Substitutions in a nanobody designed against an HPr domain-containing protein

The target is an HPr domain-containing protein from Eubacteriales: MSKKELVVGTSLVERPIAMLVQTAGRYASELHLQMDNKNINLKSIMGVISIGNLVGHDVVISADGPDEEEALEAIVEFLS

The starting nanobody, numbered sequentially along its chain: QVQLQESGGGLVQAGGSLRLSCAASGSITSILAAGWYRQAPGKEREQVAGISSSGRPKYADSVKGRFTISRDNDTVYLQMNSLKPEDTAVYYCAAVFRAPSNPDRRAAYWGQGTQVTVSS

Modelled complex:
């Protein structure tokens, strides 16, 4: 498992939230976002919609699987 | 469909070495990423080593300096040196390929595992 903490950047203003889910879906590893006490599956559109506005929040992204490093890097880049 | 088969496990005395292999077969492209995992009785499965598509390796702290992961197009290897009794576990390989139904997506496949037993 690999994790990275970041502050969600303004790139989400330009991108539909569905693209985050699509990006997560490219990778074989499990992908989760933790904000406060919530932990959501990044491959679930309903999960991602349910968390609300991410911009400017501190989050922890976790990836677990054989391609976890590439998966984590892709999600962190998307959110930056 | 992809199948993974581990080999090279067995019984070895502490201080000894083993080399595990994981051969991929079926209608496949090259391995995109791979890892070796282990599970001892009563413990959670842990990643022992991973290797990216660029060949960059990663190791658990407990095996760093003793184990070496490597790969070619259809096979993943784990060289295990200076083995300790606490390395006793079932070892699994996992590998990522382009998904058969959608090449923009990836799928992970797992072997059935090979037993490694390190006696004192």
């Amino acid at each position: 498992m690999s994790k990275k903490e970041l502050v969600v950047g303004t790139s989400l203003v330009e991108r539909p939230i569905a693209m985050l889910v699509q990006t997560a879906g490219r990778y074989a590893s499990e992908l989760h976002l933790q904000m406060d006490n919530k932990n959501i599956n990044l491959k679930s559109i309903m999960g991602v919609i349910s968390i609300g506005n991410l911009v400017g929040h501190d989050v922890v992204i976790s990836a677990d699987g054989p391609d976890e490093e590439e998966a984590l890097e892709a999600i962190v880049e998307f959110l930056s | 469909q992809v199948q993974l088969q581990e080999s090279g496990g067995g019984l070895v005395q502490a201080g000894g070495s083993l080399r595990l292999s994981c051969a991929a077969s079926g209608s496949i492209t090259s391995i995109l990423a791979a890892g070796w995992y282990r599970q001892a009785p009563g413990k959670e499965r842990e990643q022992v080593a991973g290797i990216s598509s660029s060949g960059r390796p990663k190791y658990a702290d407990s095996v760093k300096g003793r184990f070496t992961i490597s790969r070619d197009n259809d096979t993943v290897y784990l060289q295990m040196n200076s083995l300790k009794p606490e390395d006793t576990a079932v070892y699994y390989c996992a590998a990522v390929f382009r998904a058969p139904s959608n090449p923009d997506r990836r799928a992970a496949y797992w072997g059935q595992g090979t037993q490694v037993t390190v006696s004192s």

Every structure and outcome here is computed, with no affinity measured.

Round 1 applies R56K+R105Y to the starting design, our first template, and predicted binding is reduced. In the template, R56 in CDR2 has no steady partner, while R105 in CDR3 hydrogen-bonds to the backbone of target G25. The variant cannot be placed reliably, and the pair leaves the cause open.

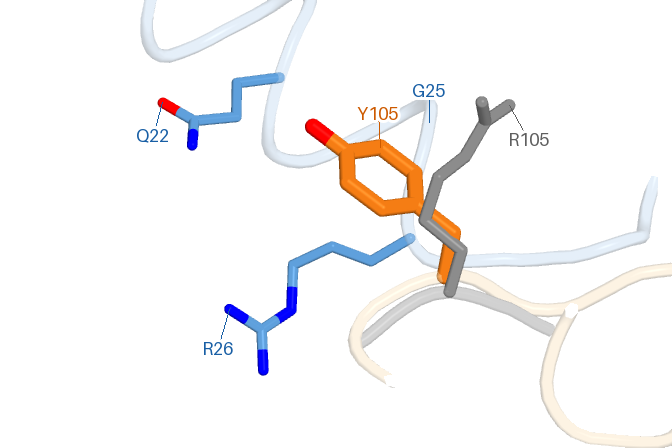
R105Y near target Q22, G25 and R26, with the old side chain gray, the new one orange and target residues blue. The close-ups each come from a single predicted structure, whose polar contacts are dashed; the text goes by what most predictions agree on, which may be fewer bonds.

Round 2 tests R105Y alone, which is also predicted to bind more weakly. The pose is again uncertain, so this substitution suffices for a loss. Tyrosine probably cannot reproduce the flexible reach of arginine toward the target's G25 backbone.

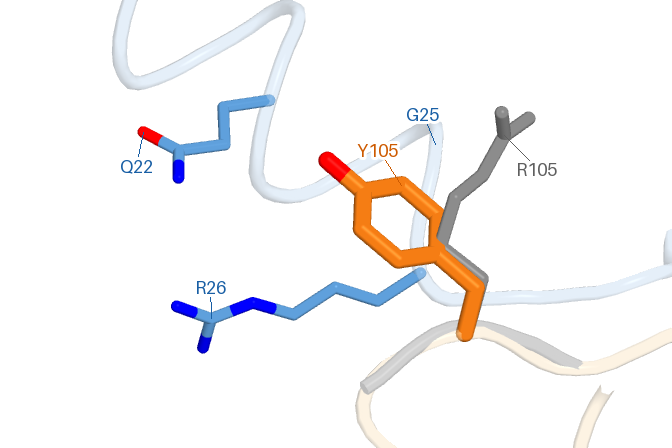
R105Y beside target Q22, G25 and R26.

With R56E+A108Y in round 3, the nanobody is expected to be a much weaker binder. A108 in CDR3 rests against target P66, and the variant has no dependable pose. Tyrosine may crowd that proline, or glutamate may be repelled by the acidic surface nearby.

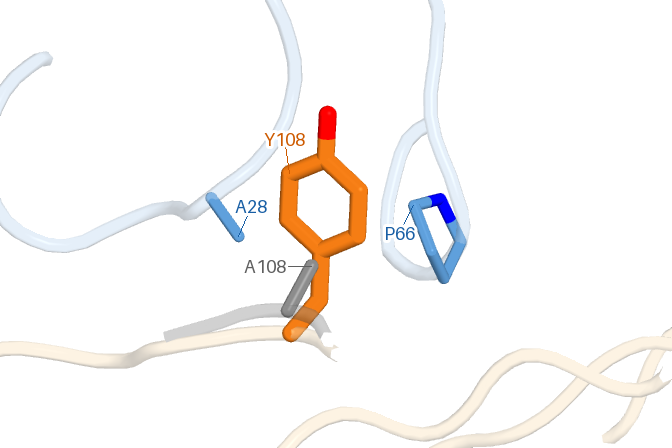
A108Y beside target A28 and P66.

Round 4 brings V96F+A107P, both in CDR3, and predicted binding is greatly reduced. V96 sits against target A28, P66 and D67, whereas A107 only grazes A28. No reliable complex emerges. Phenylalanine could overfill the space, and proline could distort the loop.

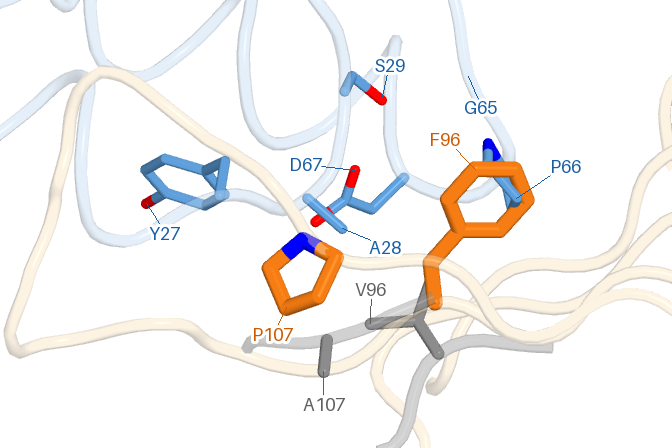
V96F+A107P laid onto the template's pose, with target Y27, A28, S29, G65, P66 and D67.

V96L, in round 5, is far inferior by the score. Even this modest enlargement leaves the binding mode unresolved, suggesting that target A28, P66 and D67 allow little room beyond valine.

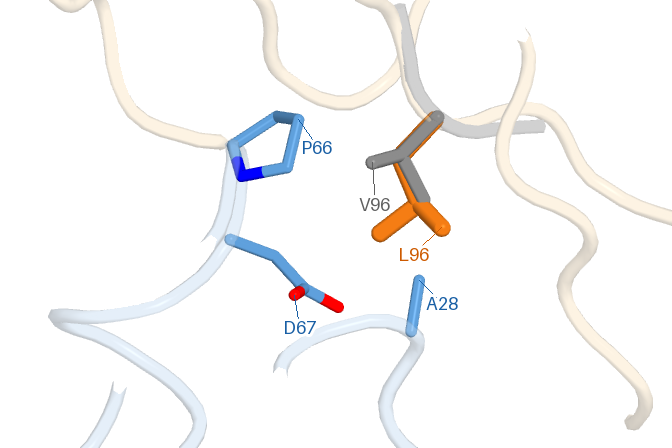
V96L laid onto the template's pose, with target A28, P66 and D67.

Round 6 combines T29S+V96A, and predicted binding is improved, making this the template. Position 29 in CDR1 has no steady contact before or after. A96 keeps target P66 and D67 but releases A28. In the framework, Y37 gains hydrogen bonds to the target's G65 backbone and E68, and R45 a salt bridge to target D64, while the binder's K58 loses its bridge to E68. A smaller residue 96 plausibly lets the nanobody settle closer, though neither substitution is tested alone.

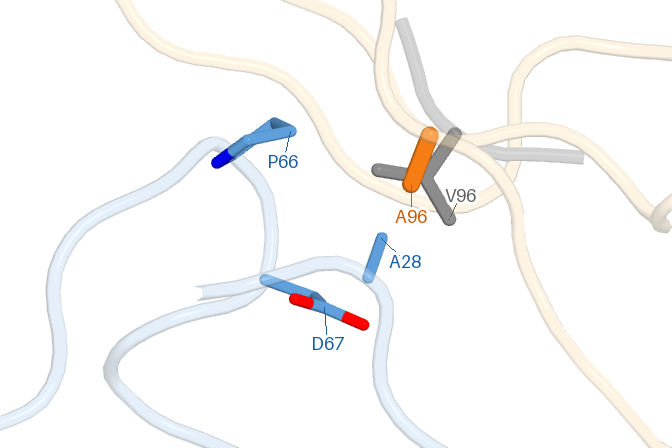
V96A beside target A28, P66 and D67.

In round 7, A34V+A95I is predicted to bind far more weakly. Both alanines, in CDR1 and CDR3 respectively, lie at the edge of contact with target P66, and the variant's placement is uncertain. Branched side chains may disturb the nanobody's own packing beneath that site.

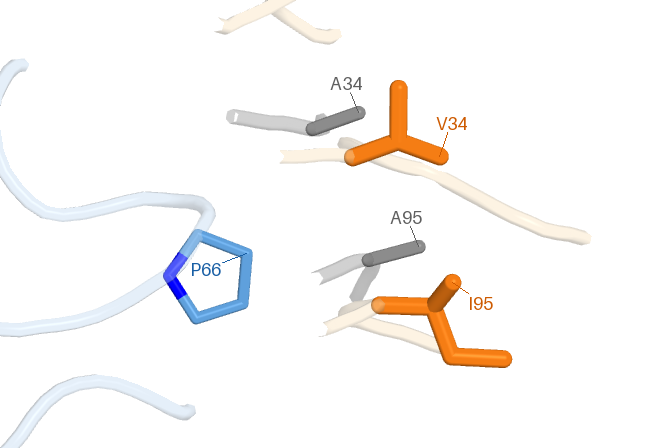
A34V+A95I near target P66.

S53T+A108V, the pair in round 8, is inferior by the score. T53 in CDR2 retains serine's hydrogen bond to target E70, and V108 still meets target A28 and P66. The binder's A33 now touches P66 and K58 regains E68, but the framework bonds from Y37 and R45 disappear. Added bulk at either site may shift the whole nanobody.

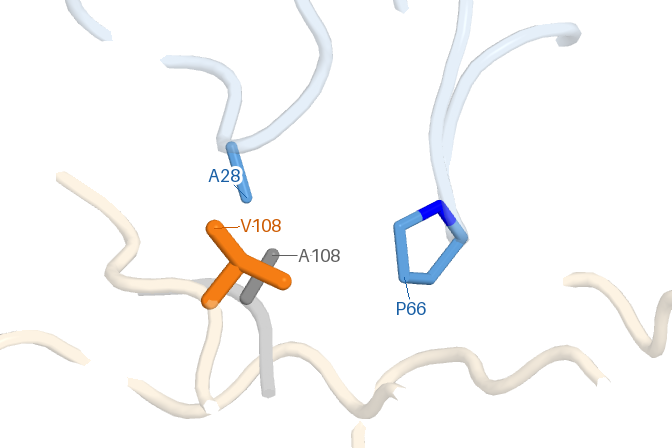
A108V beside target A28 and P66.

Round 9 introduces A99D in CDR3, which is expected to be a stronger binder and becomes the template. Neither alanine nor aspartate contacts the target steadily, so the contacts do not explain the gain.

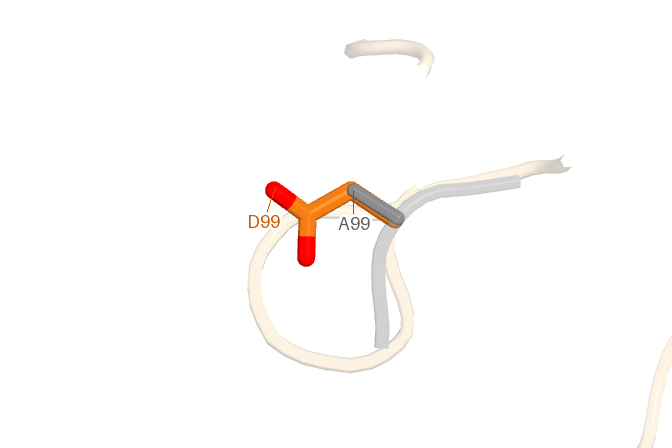
A99D, with no target residue close enough to be drawn.

A34V by itself, in round 10, greatly reduces predicted binding. In this template, A34 forms a backbone-to-backbone hydrogen bond with target P66, whereas V34 only brushes that residue. Valine has the same backbone groups, so its larger side chain probably moves them out of position.

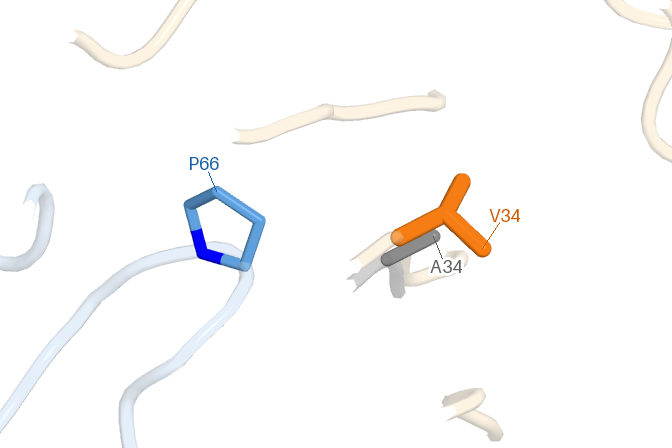
A34V beside target P66.

Round 11 tries R56M, and predicted binding is essentially unchanged, so the template stays. R56 by now forms a salt bridge with target E73. Methionine loses it, while framework Q47 gains a hydrogen bond to target E69. The bridge appears dispensable, or the new bond compensates.

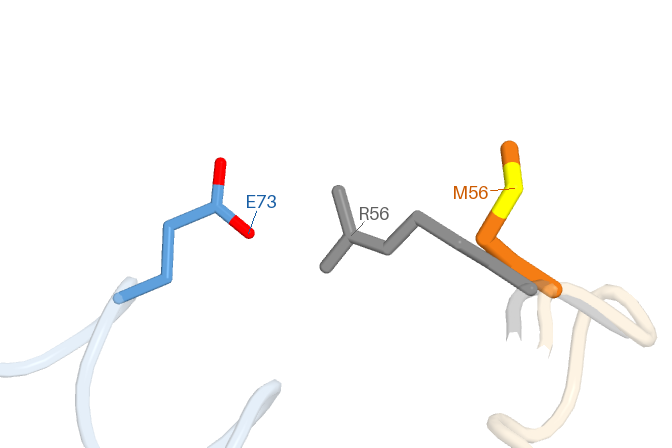
R56M near target E73.

In round 12, K58T+A107V is predicted to bind more tightly and is carried forward. K58 in CDR2 lay against target E69; threonine keeps that contact and adds a hydrogen bond, and the binder's Q47 also bonds to E69. V107, like alanine, hardly reaches target A28. A short hydroxyl side chain seems well suited to this glutamate, although the credit belongs to the pair.

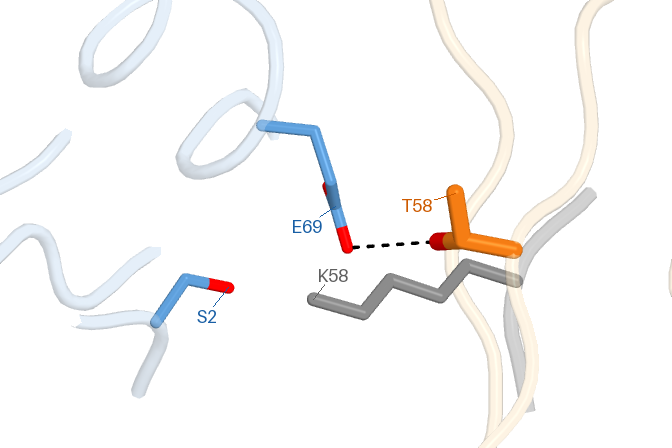
K58T near target S2 and E69.

Round 13 makes A33R+V107F, and the result is far inferior by the score. A33 in CDR1 sits against target D67, V107 is marginal to target A28, and the variant cannot be positioned with confidence. Arginine might seem a natural partner for aspartate, but either enlargement could exceed the available space.

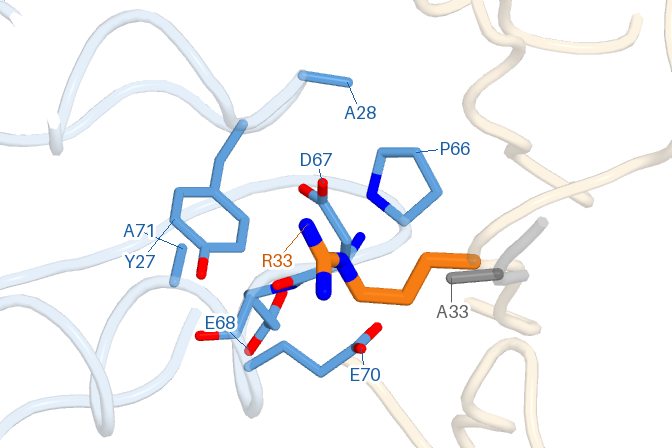
A33R laid onto the template's pose, with target Y27, A28, P66, D67, E68, E70 and A71.

For G50Y+R56K in round 14, predicted binding is sharply reduced. G50 in CDR2 just skims target E69, R56 pairs with target E73, and the variant lacks a trustworthy pose. Since methionine was tolerated at 56, a tyrosine ring replacing glycine is the likelier problem, though it is not isolated.

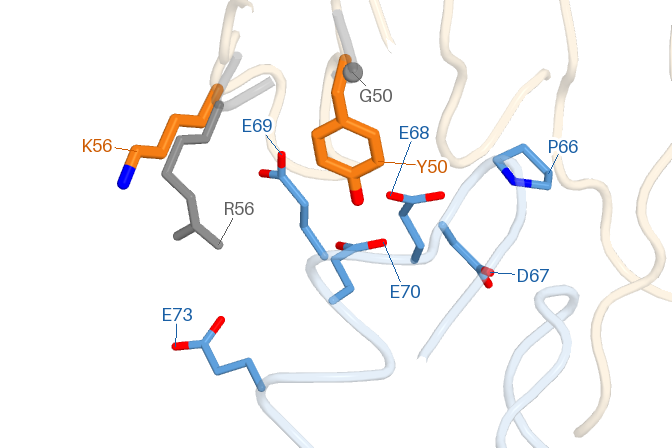
G50Y+R56K near target P66, D67, E68, E69, E70 and E73.

With A94V in round 15, the design is expected to be a much weaker binder. This residue at the base of CDR3 still touches target P66, but the binder loses A34's backbone bond to P66, R45's bridge to D64 and Q47's packing against E68. New contacts from A33, Y37 and Q47 to target P66, D64 and M1, respectively, do not compensate. Valine seems to wedge the surfaces out of register.

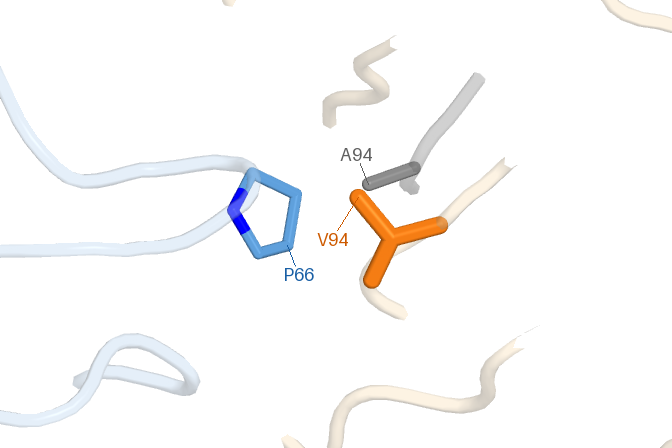
A94V beside target P66.

Round 16 pairs S53Y+A95H, which is predicted to bind much more weakly. S53 hydrogen-bonds to target E70 through both backbone and side chain, while tyrosine holds no steady contact. H95, like alanine, scarcely meets target P66. The binder's Y37 gains packing on target G65, but the A34, Q47 and S52 contacts with target P66, E69 and E70, respectively, are lost. Either ring may displace the interface.

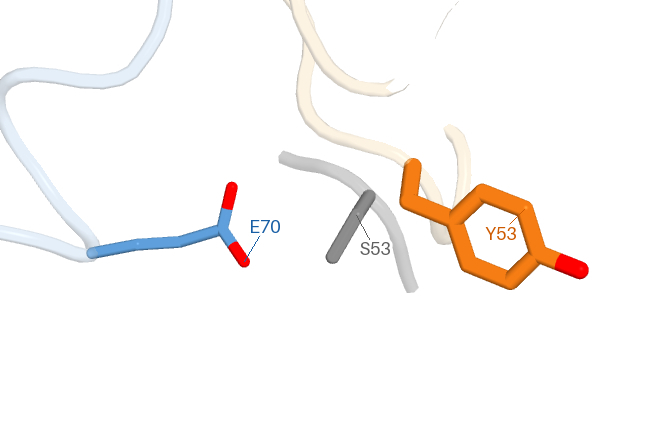
S53Y near target E70.

The best design comes from round 12 and carries T29S+K58T+V96A+A99D+A107V. It has a confidently modelled interface and is predicted to bind far more tightly than the start.

Its sequence is: QVQLQESGGGLVQAGGSLRLSCAASGSISSILAAGWYRQAPGKEREQVAGISSSGRPTYADSVKGRFTISRDNDTVYLQMNSLKPEDTAVYYCAAAFRDPSNPDRRVAYWGQGTQVTVSS

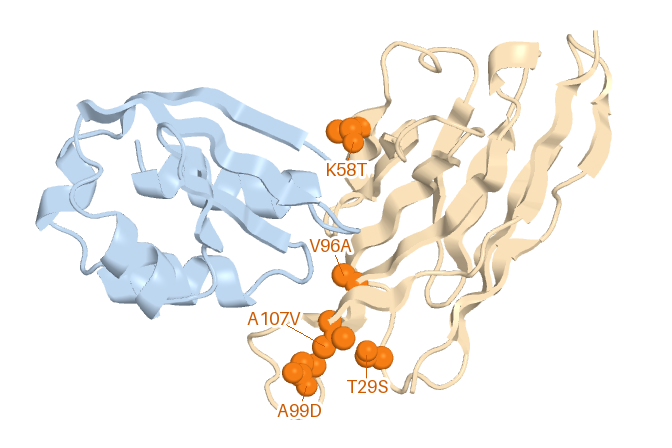
The final complex, with the target pale blue, the binder pale orange and side chains that differ from the start as orange spheres.

The predictions favor a binder that lies close over the target's P66 and D67, with small side chains around them. Alanines fill binder positions 33, 34, 94, 96 and 108, and residue 34 also supplies a backbone hydrogen bond. The clearest warnings are valine at 34 or 94 and leucine at 96, each costly alone. Enlargements at 33, 50, 95 and 108 also fare poorly, though only in pairs.

Around that center, the predictions favor hydrogen-bond donors and positive charges facing the acidic target residues: binder Y37 for E68 and the G65 backbone, R45 for D64, Q47 and T58 for E69, and S53 for E70. Binder R106, never varied, bridges target D67 and E70 and bonds to the R26 backbone. Arginine is preferred over tyrosine at 105, beside target G25, whereas the charge at 56 appears optional. Above all, the modelled interface disfavors extra bulk near the target's P66.